# Changing a nanobody against phosphocarrier protein HPr

The target is phosphocarrier protein HPr from Actinomycetes.

Target sequence: MPDRSVVIASANGLHARPASLFVQAVAASGLAVELTRGDKTLNASSILGLISLGLQHGDEVTLHAEGDNADAVLDDLAGFLGTDHDA

Starting nanobody, numbered sequentially along the chain: QVQLVESGGGLVQAGGSLRLACIASGRTFSLYAMAWFRQAPGKEREFVAAIMWRDGITYYGESVKGRFTISRDNAKNTVYLQMNRLKPEDTAVYFCAAEVHYILPSGAPLAEEFWGQGTQVTVSS

Structure prediction before any mutation:
């Protein structure tokens, strides 16, 4: 059951711009990806959901996906979140 | 093809209350979430509140938490924003947003956003 935990690296958190880029990456993967922060789990393709979580620099999230390529997709998505897009 | 119609904006004195409503309509659609954003002159659009459509879980922006309440009426595809203890800094155009999800044959979700035209809220000191 592939899960991947990552700490949000973007200096201003996952606000509208990096959230939009992340959603595009999820859509490009072709997989159903879930994102969990604390006790809240959302579809990672949901821009309104991601913005609603108010993810800040340093927050830890967990990504979950299933499918033949899930580990590679999760590595790529976690890499995105772990990169500072506000530099 | 989802249309959003906001109502309930207006002028109110500081400390007062307003209730906004937004009705989503259109042919066949599956709501995932509805939300309110606001934009004051010269500022970026700010998240206010959201509600997840199926389970009713709510989220709030830091500046409105404790003062604003988002709620929904599933049967009418309507979201409400109860705004209490309004402050001059709450003055903005308030936009309703909706997100509709589709399920591809692969099982992957595909999401589409729709926005209303906005309703003005003005809080006088």
């Amino acid at each position: 059951m592939p899960d991947r935990s990552v700490v949000i690296a973007s200096a201003n958190g996952l606000h509208a711009r990096p959230a939009s880029l992340f959603v595009q990456a999820v859509a490009a993967s072709g997989l159903a990806v879930e994102l969990t922060r604390g006790d809240k789990t959302l579809n990672a393709s949901s821009i309104l959901g991601l913005i609603s979580l108010g993810l800040q620099h340093g927050d830890e999230v967990t990504l979950h996906a299933e499918g033949d390529n899930a580990d590679a997709v999760l590595d790529d998505l976690a890499g995105f979140l772990g990169t500072d897009h506000d530099a | 093809q989802v249309q959003l119609v906001e109502s309930g904006g207006g002028l109110v004195q500081a400390g007062g209350s307003l209730r906004l409503a937004c009705i989503a309509s259109g042919r066949t659609f599956s709501l995932y979430a509805m939300a309110w954003f606001r934009q004051a002159p010269g500022k970026e659009r700010e998240f206010v509140a959201a509600i997840m459509w199926r389970d009713g879980i709510t989220y709030y922006g830091e500046s409105v938490k404790g003062r604003f309440t988002i709620s929904r009426d599933n049967a009418k595809n309507t979201v409400y924003l109860q705004m209490n203890r309004l402050k001059p800094e709450d003055t903005a155009v308030y936009f309703c947003a909706a997100e509709v999800h589709y399920i591809l044959p692969s099982g992957a979700p595909l999401a589409e956003e729709f926005w209303g035209q906005g309703t003005q809220v003005t809080v006088s000191s």

Every structure and effect reported here is a computed prediction, not a measurement.

## 1. Met52→Glu/Ala111→Pro

Predicted affinity after Met52→Glu/Ala111→Pro is greatly reduced from that of the starting nanobody. Binder Met52, in CDR2, rests against target Leu42, while Ala111, in CDR3, only grazes target Ser45. The variant cannot be placed reliably on the target, and this pair alone does not show which change is responsible. The starting nanobody remains the working design.

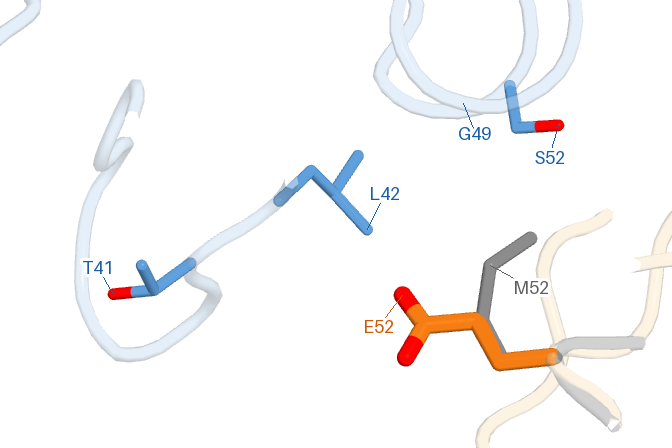
Met52→Glu on the earlier pose, with the old side chain gray, the new one orange, and target Thr41, Leu42, Gly49 and Ser52 blue. Dashes in these pictures mark polar contacts in a single prediction; some don't hold up in repeat predictions, and the text doesn't count them.

## 2. Met52→Glu

In silico, the Met52→Glu variant's affinity falls far below the working design's. Again no dependable pose emerges, so glutamate is enough to do the damage without the proline. In this setting, trading a flexible, nonpolar side chain for a charge beside target Leu42 may cost more than the rest of the interface can make up.

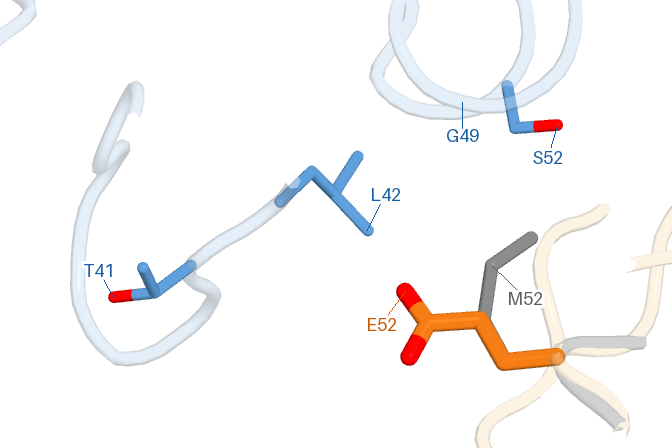
Met52→Glu on the earlier pose, with target Thr41, Leu42, Gly49 and Ser52.

## 3. Ala108→Tyr

The computed verdict on Ala108→Tyr is reduced binding. In CDR3, Ala108 lies against target Gly30. Tyrosine keeps that contact and reaches target Ala27, touching it and hydrogen bonding to its backbone. Elsewhere, however, binder Met52 loses target Leu42. Accommodating the large ring may disturb more than its new contacts repay, and the change is dropped.

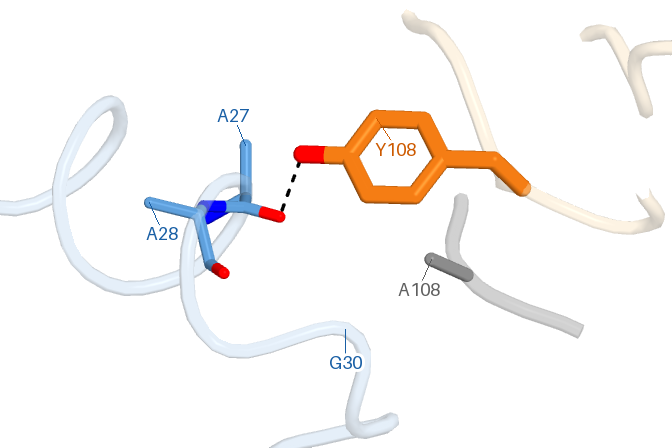
Ala108→Tyr with target Ala27, Ala28 and Gly30, the old binder laid onto the new pose.

## 4. Met52→Glu/Glu113→Leu

The expected effect of Met52→Glu/Glu113→Leu is that binding gets stronger. In CDR3, Glu113 touches only target Ile47, whereas leucine covers both Ile47 and Leu48. Binder position 52 gives up target Leu42 and finds no lasting partner. The pose also shifts: binder Ala35 meets target Leu48, binder Glu99 meets target Ile47, and binder Lys65 approaches the like charge of target Lys40. Binder Tyr32 loses its packing and hydrogen bond with target Asn43, and binder Tyr59 leaves target Lys40.

Only Leu113 separates this variant from variant 2, so it accounts for the recovery, probably because leucine suits two nonpolar helix residues better than a carboxylate does. Whether Glu52 contributes anything is unknown. Both changes enter the working design.

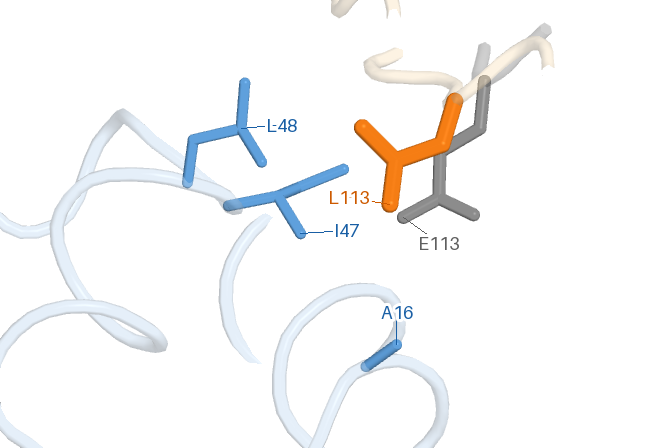
Glu113→Leu with target Ala16, Ile47 and Leu48, the old binder laid onto the new pose.

## 5. Glu99→Leu/Leu113→Val

With Glu99→Leu/Leu113→Val, the nanobody is predicted to bind much less strongly. Glu99, in CDR3, lies against target Ser46, Ile47 and Leu48, hydrogen bonding to the serine and to the backbone of the other two. Binder Leu113 also covers target Ile47 and Leu48. The variant has no trustworthy pose and is set aside. A leucine side chain cannot make those hydrogen bonds, and valine has less reach than leucine, so either change could contribute.

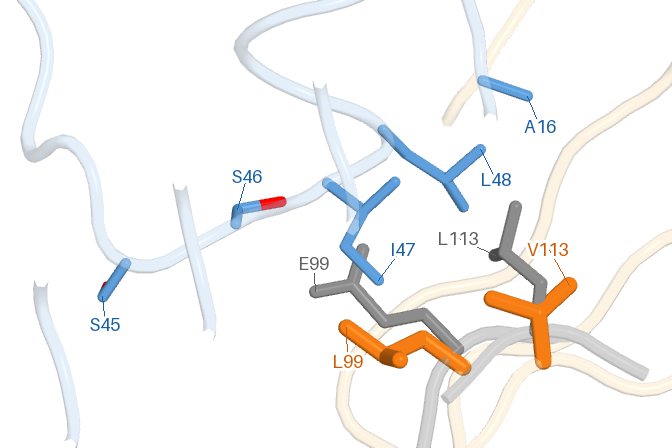
Glu99→Leu/Leu113→Val on the earlier pose, with target Ser45, Ser46, Ile47 and Leu48.

## 6. Ala33→Leu

All told, the Ala33→Leu variant is modelled to bind more strongly. Ala33, in CDR1, hardly reaches target Leu48, while leucine settles against it. The pose shifts, and binder Tyr32 gains target Leu42 and recovers its packing and backbone hydrogen bond with target Asn43. Binder Lys65 moves away from target Lys40, though binder Glu99 and Pro109 stop packing against target Ile47 and Ala27, respectively.

The larger nonpolar side chain plausibly fills spare room beside target Leu48 and seats the loop better. Leu33 is carried forward.

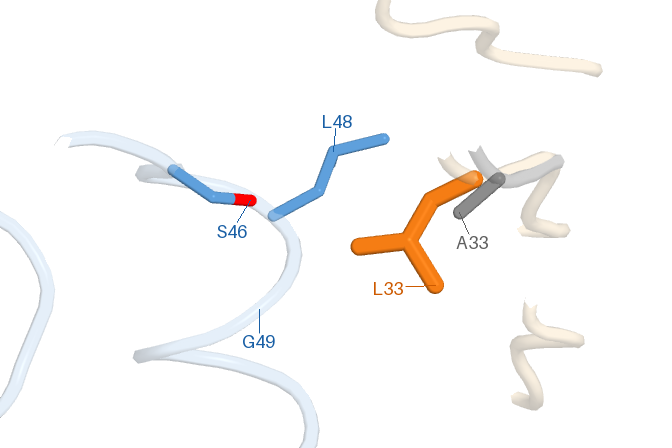
Ala33→Leu with target Ser46, Leu48 and Gly49, the old binder laid onto the new pose.

## 7. Leu110→Arg

Predicted affinity after Leu110→Arg is sharply reduced. Neither residue at this CDR3 position keeps in contact with the target, yet binder Glu99 loses its hydrogen bond to the backbone of target Leu48, and binder Pro109 loses target Leu31. The effect appears indirect: leucine may support a loop shape that a long, charged arginine upsets. Leu110 stays.

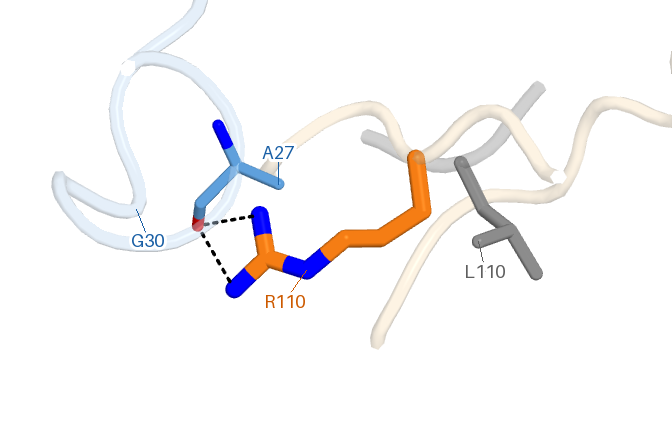
Leu110→Arg with target Ala27 and Gly30.

## 8. Glu99→Tyr

In silico, the Glu99→Tyr variant's affinity declines steeply relative to the working design. Glutamate hydrogen bonds to target Ser46 and the backbone of Ile47 and Leu48, and with tyrosine there is no reliable pose. Backbone NH groups at the start of a helix lack partners within it, which makes a carboxylate a natural match. A bulky ring with one hydroxyl probably cannot take over that role, and Glu99 is retained.

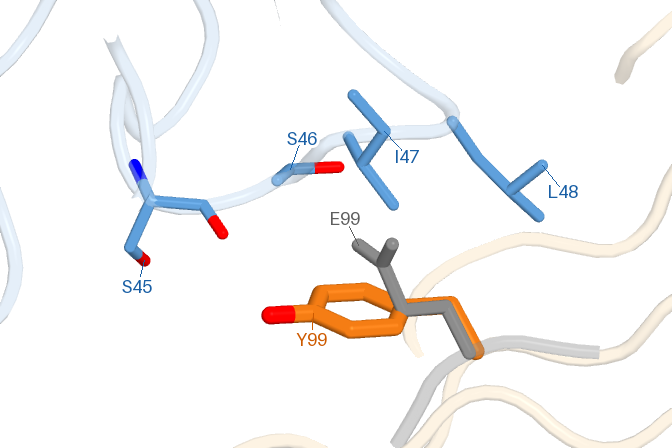
Glu99→Tyr on the earlier pose, with target Ser45, Ser46, Ile47 and Leu48.

## 9. Ala111→Pro

The computed verdict on Ala111→Pro is improved binding. Proline turns alanine's glancing touch on target Ser45 into real packing, while binder Pro109 gains target Asn43 and loses target Leu31. The ring adds contact surface and may also stiffen CDR3 in a useful shape. Pro111 joins the working design. The same change appears in variant 1, where the harm from Glu52 leaves no benefit visible, so a poor pair need not condemn both its members.

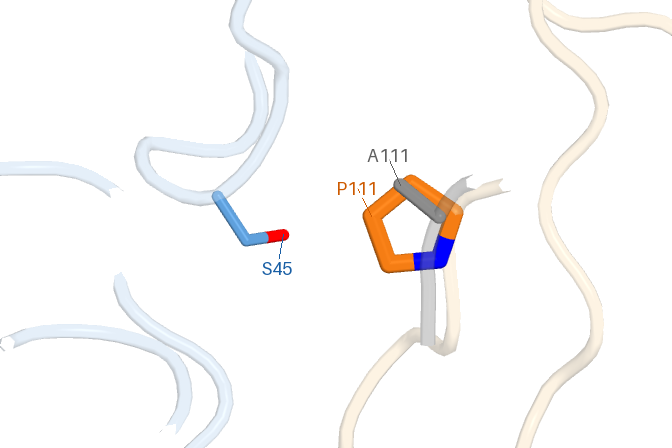
Ala111→Pro with target Ser45.

## 10. Tyr32→Gly

The expected effect of Tyr32→Gly is that binding gets much weaker. This CDR1 tyrosine spreads across target Leu42, Asn43 and Ser46 and hydrogen bonds to the Asn43 backbone. Glycine holds none of these contacts, and binder His101 also loses its hydrogen bond to target Asn43. The ring seems both to grip the target and to steady another binder residue, so Tyr32 stays.

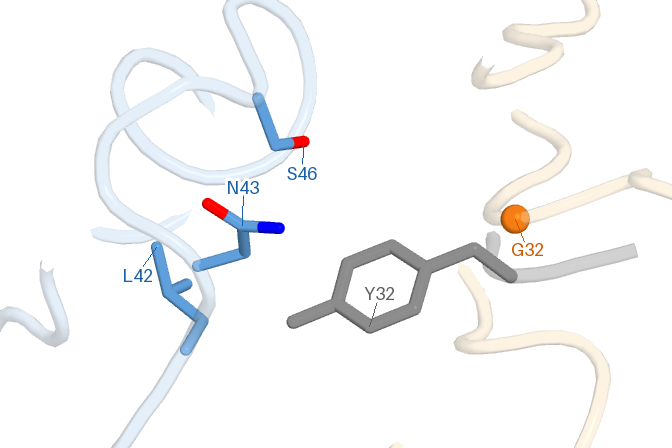
Tyr32→Gly with target Leu42, Asn43 and Ser46.

## 11. Glu112→Tyr

If the nanobody carries Glu112→Tyr, it is predicted to bind about as strongly as before. Neither side chain makes a persistent target contact. This CDR3 position apparently tolerates quite different chemistry, although it sits between two that touch the target. The working design keeps Glu112.

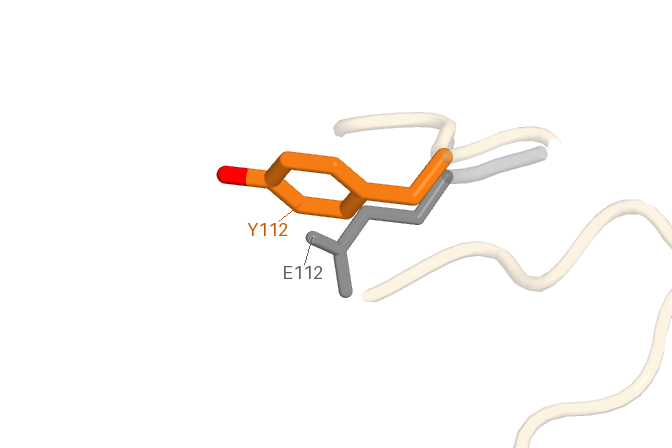
Glu112→Tyr, with no target residue near enough to draw.

## 12. Tyr32→Gly/His101→Met

All told, the Tyr32→Gly/His101→Met variant is modelled to bind far more weakly. Glycine again forfeits the tyrosine's contacts. In CDR3, His101 touches target Asn43 and Ser46 and hydrogen bonds to the former, whereas methionine keeps only Ser46. Binder Ala108 gains target Gly30, and binder Ala97 loses target Leu48. Since Gly32 alone is already very damaging, we learn only that methionine does not rescue it. Neither change is kept.

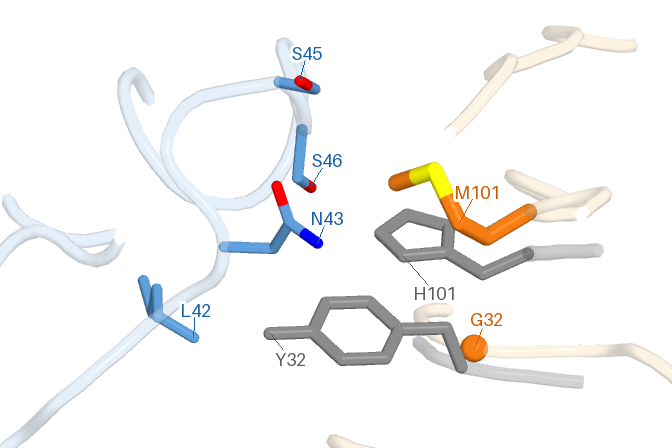
Tyr32→Gly/His101→Met with target Leu42, Asn43, Ser45 and Ser46.

## 13. Ala50→Gln/Gly107→Tyr

Predicted affinity after Ala50→Gln/Gly107→Tyr is much lower. Ala50, in CDR2, just brushes target Ser52, as Gly107, in CDR3, does target Ala32. With both enlarged, no convincing pose is found, and the pair is discarded. Glutamine may crowd the target helix, or the loop may need glycine's flexibility, but the two effects cannot be separated. A light contact does not guarantee room to grow.

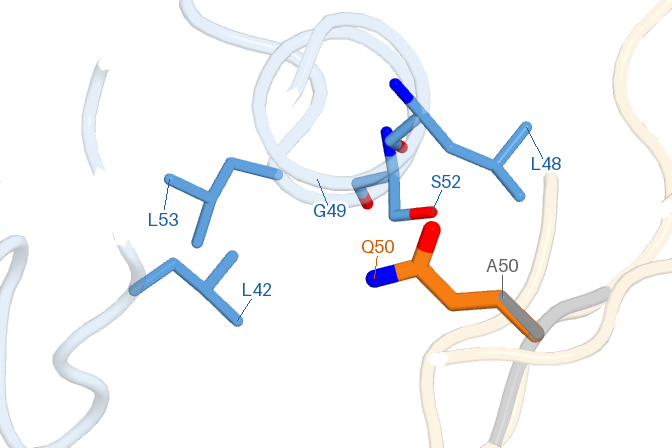
Ala50→Gln on the earlier pose, with target Leu42, Leu48, Gly49, Ser52 and Leu53.

## 14. Pro109→Ile/Leu113→Gly

In silico, the Pro109→Ile/Leu113→Gly variant's affinity drops far below the working design's. Binder Pro109 sits against target Ala32 and Asn43, and binder Leu113 against target Leu48. Neither replacement maintains a contact. Binder Tyr32 and Ile57 also lose target Leu42 and Lys40, respectively, and binder His101 loses its hydrogen bond to target Asn43. Lost packing and a looser CDR3 could both matter, with each change's share unknown. Both are rejected.

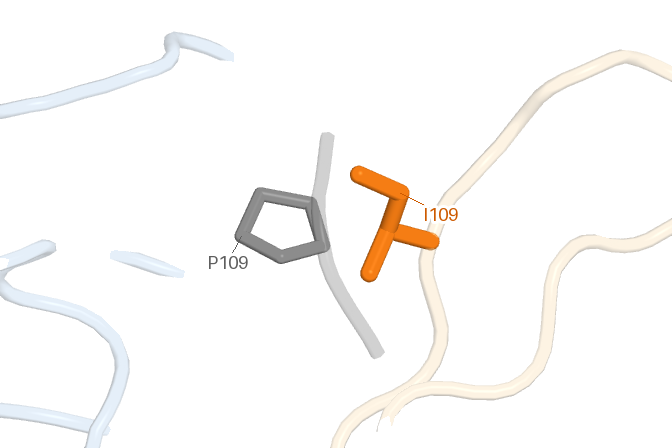
Pro109→Ile, the old binder laid onto the new pose, with no target residue near enough to draw.

## 15. Ser106→Arg

The computed verdict on Ser106→Arg is greatly reduced binding. Serine, in CDR3, skims target Gly30, and arginine makes fuller contact there. But the pose shifts, and binder Tyr32 loses target Leu42 and Asn43, including the backbone hydrogen bond. As in variant 3, extra bulk near target Gly30 seems to buy a local contact at the expense of more valuable ones. Ser106 remains.

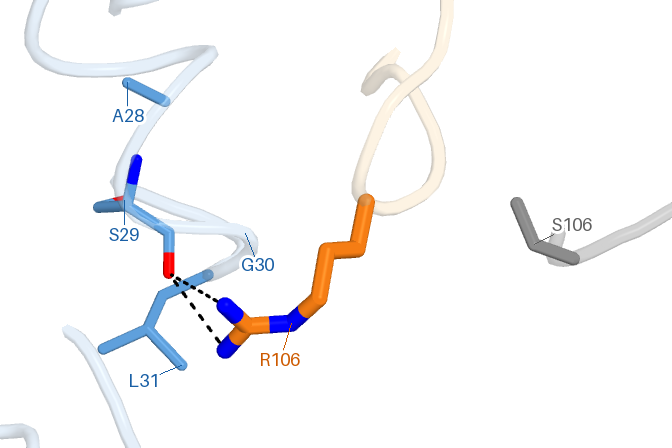
Ser106→Arg with target Ala28, Ser29, Gly30 and Leu31, the old binder laid onto the new pose.

## 16. Glu99→His

The expected effect of Glu99→His is that binding gets far weaker. In the working design, Glu99 touches target Ser46 and Leu48, hydrogen bonding to the serine and the leucine's backbone. The histidine variant cannot be positioned with confidence and is dropped. Histidine can form hydrogen bonds, so polarity alone seems insufficient: glutamate's charge and shape probably matter too.

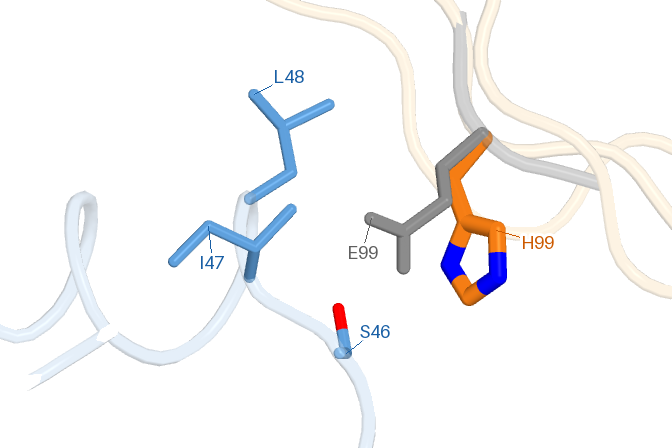
Glu99→His on the earlier pose, with target Ser46, Ile47 and Leu48.

## The final design and what HPr wants

The best design overall is variant 9, carrying Ala33→Leu/Met52→Glu/Ala111→Pro/Glu113→Leu. It is predicted to bind far more strongly than the starting nanobody, through a confidently modelled interface.

Final sequence: QVQLVESGGGLVQAGGSLRLACIASGRTFSLYLMAWFRQAPGKEREFVAAIEWRDGITYYGESVKGRFTISRDNAKNTVYLQMNRLKPEDTAVYFCAAEVHYILPSGAPLPELFWGQGTQVTVSS

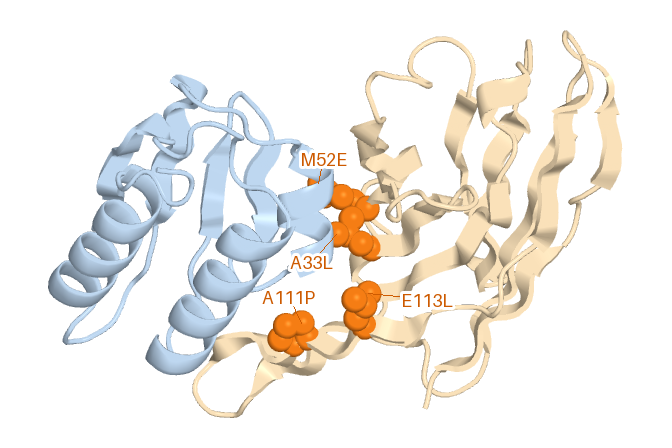
The final complex, with the target pale blue, the binder pale orange and the changed side chains as orange spheres.

The predictions favor a nonpolar surround for target Leu48, supplied by binder Leu33, Phe37, Ala97 and Leu113. Binder Phe37, Phe47 and Tyr59 extend aromatic cover along target Ile51 to Leu53, although no variant tests them. Beside this patch, the predictions favor specific polar partners: glutamate at binder position 99 for target Ser46 and the helix backbone, and tyrosine at 32 for target Leu42 and Asn43. Binder His101 also hydrogen bonds to target Asn43, but its own worth is not isolated. In CDR3, proline suits position 111, and leucine is preferred to arginine at 110 despite making no steady contact.

The predictions argue against replacing binder Glu99, stripping away Tyr32, or adding bulk at 106 or 108. Binder Glu52 touches target Leu42 in the final model, but it is harmful alone and should be regarded only as tolerated alongside Leu113.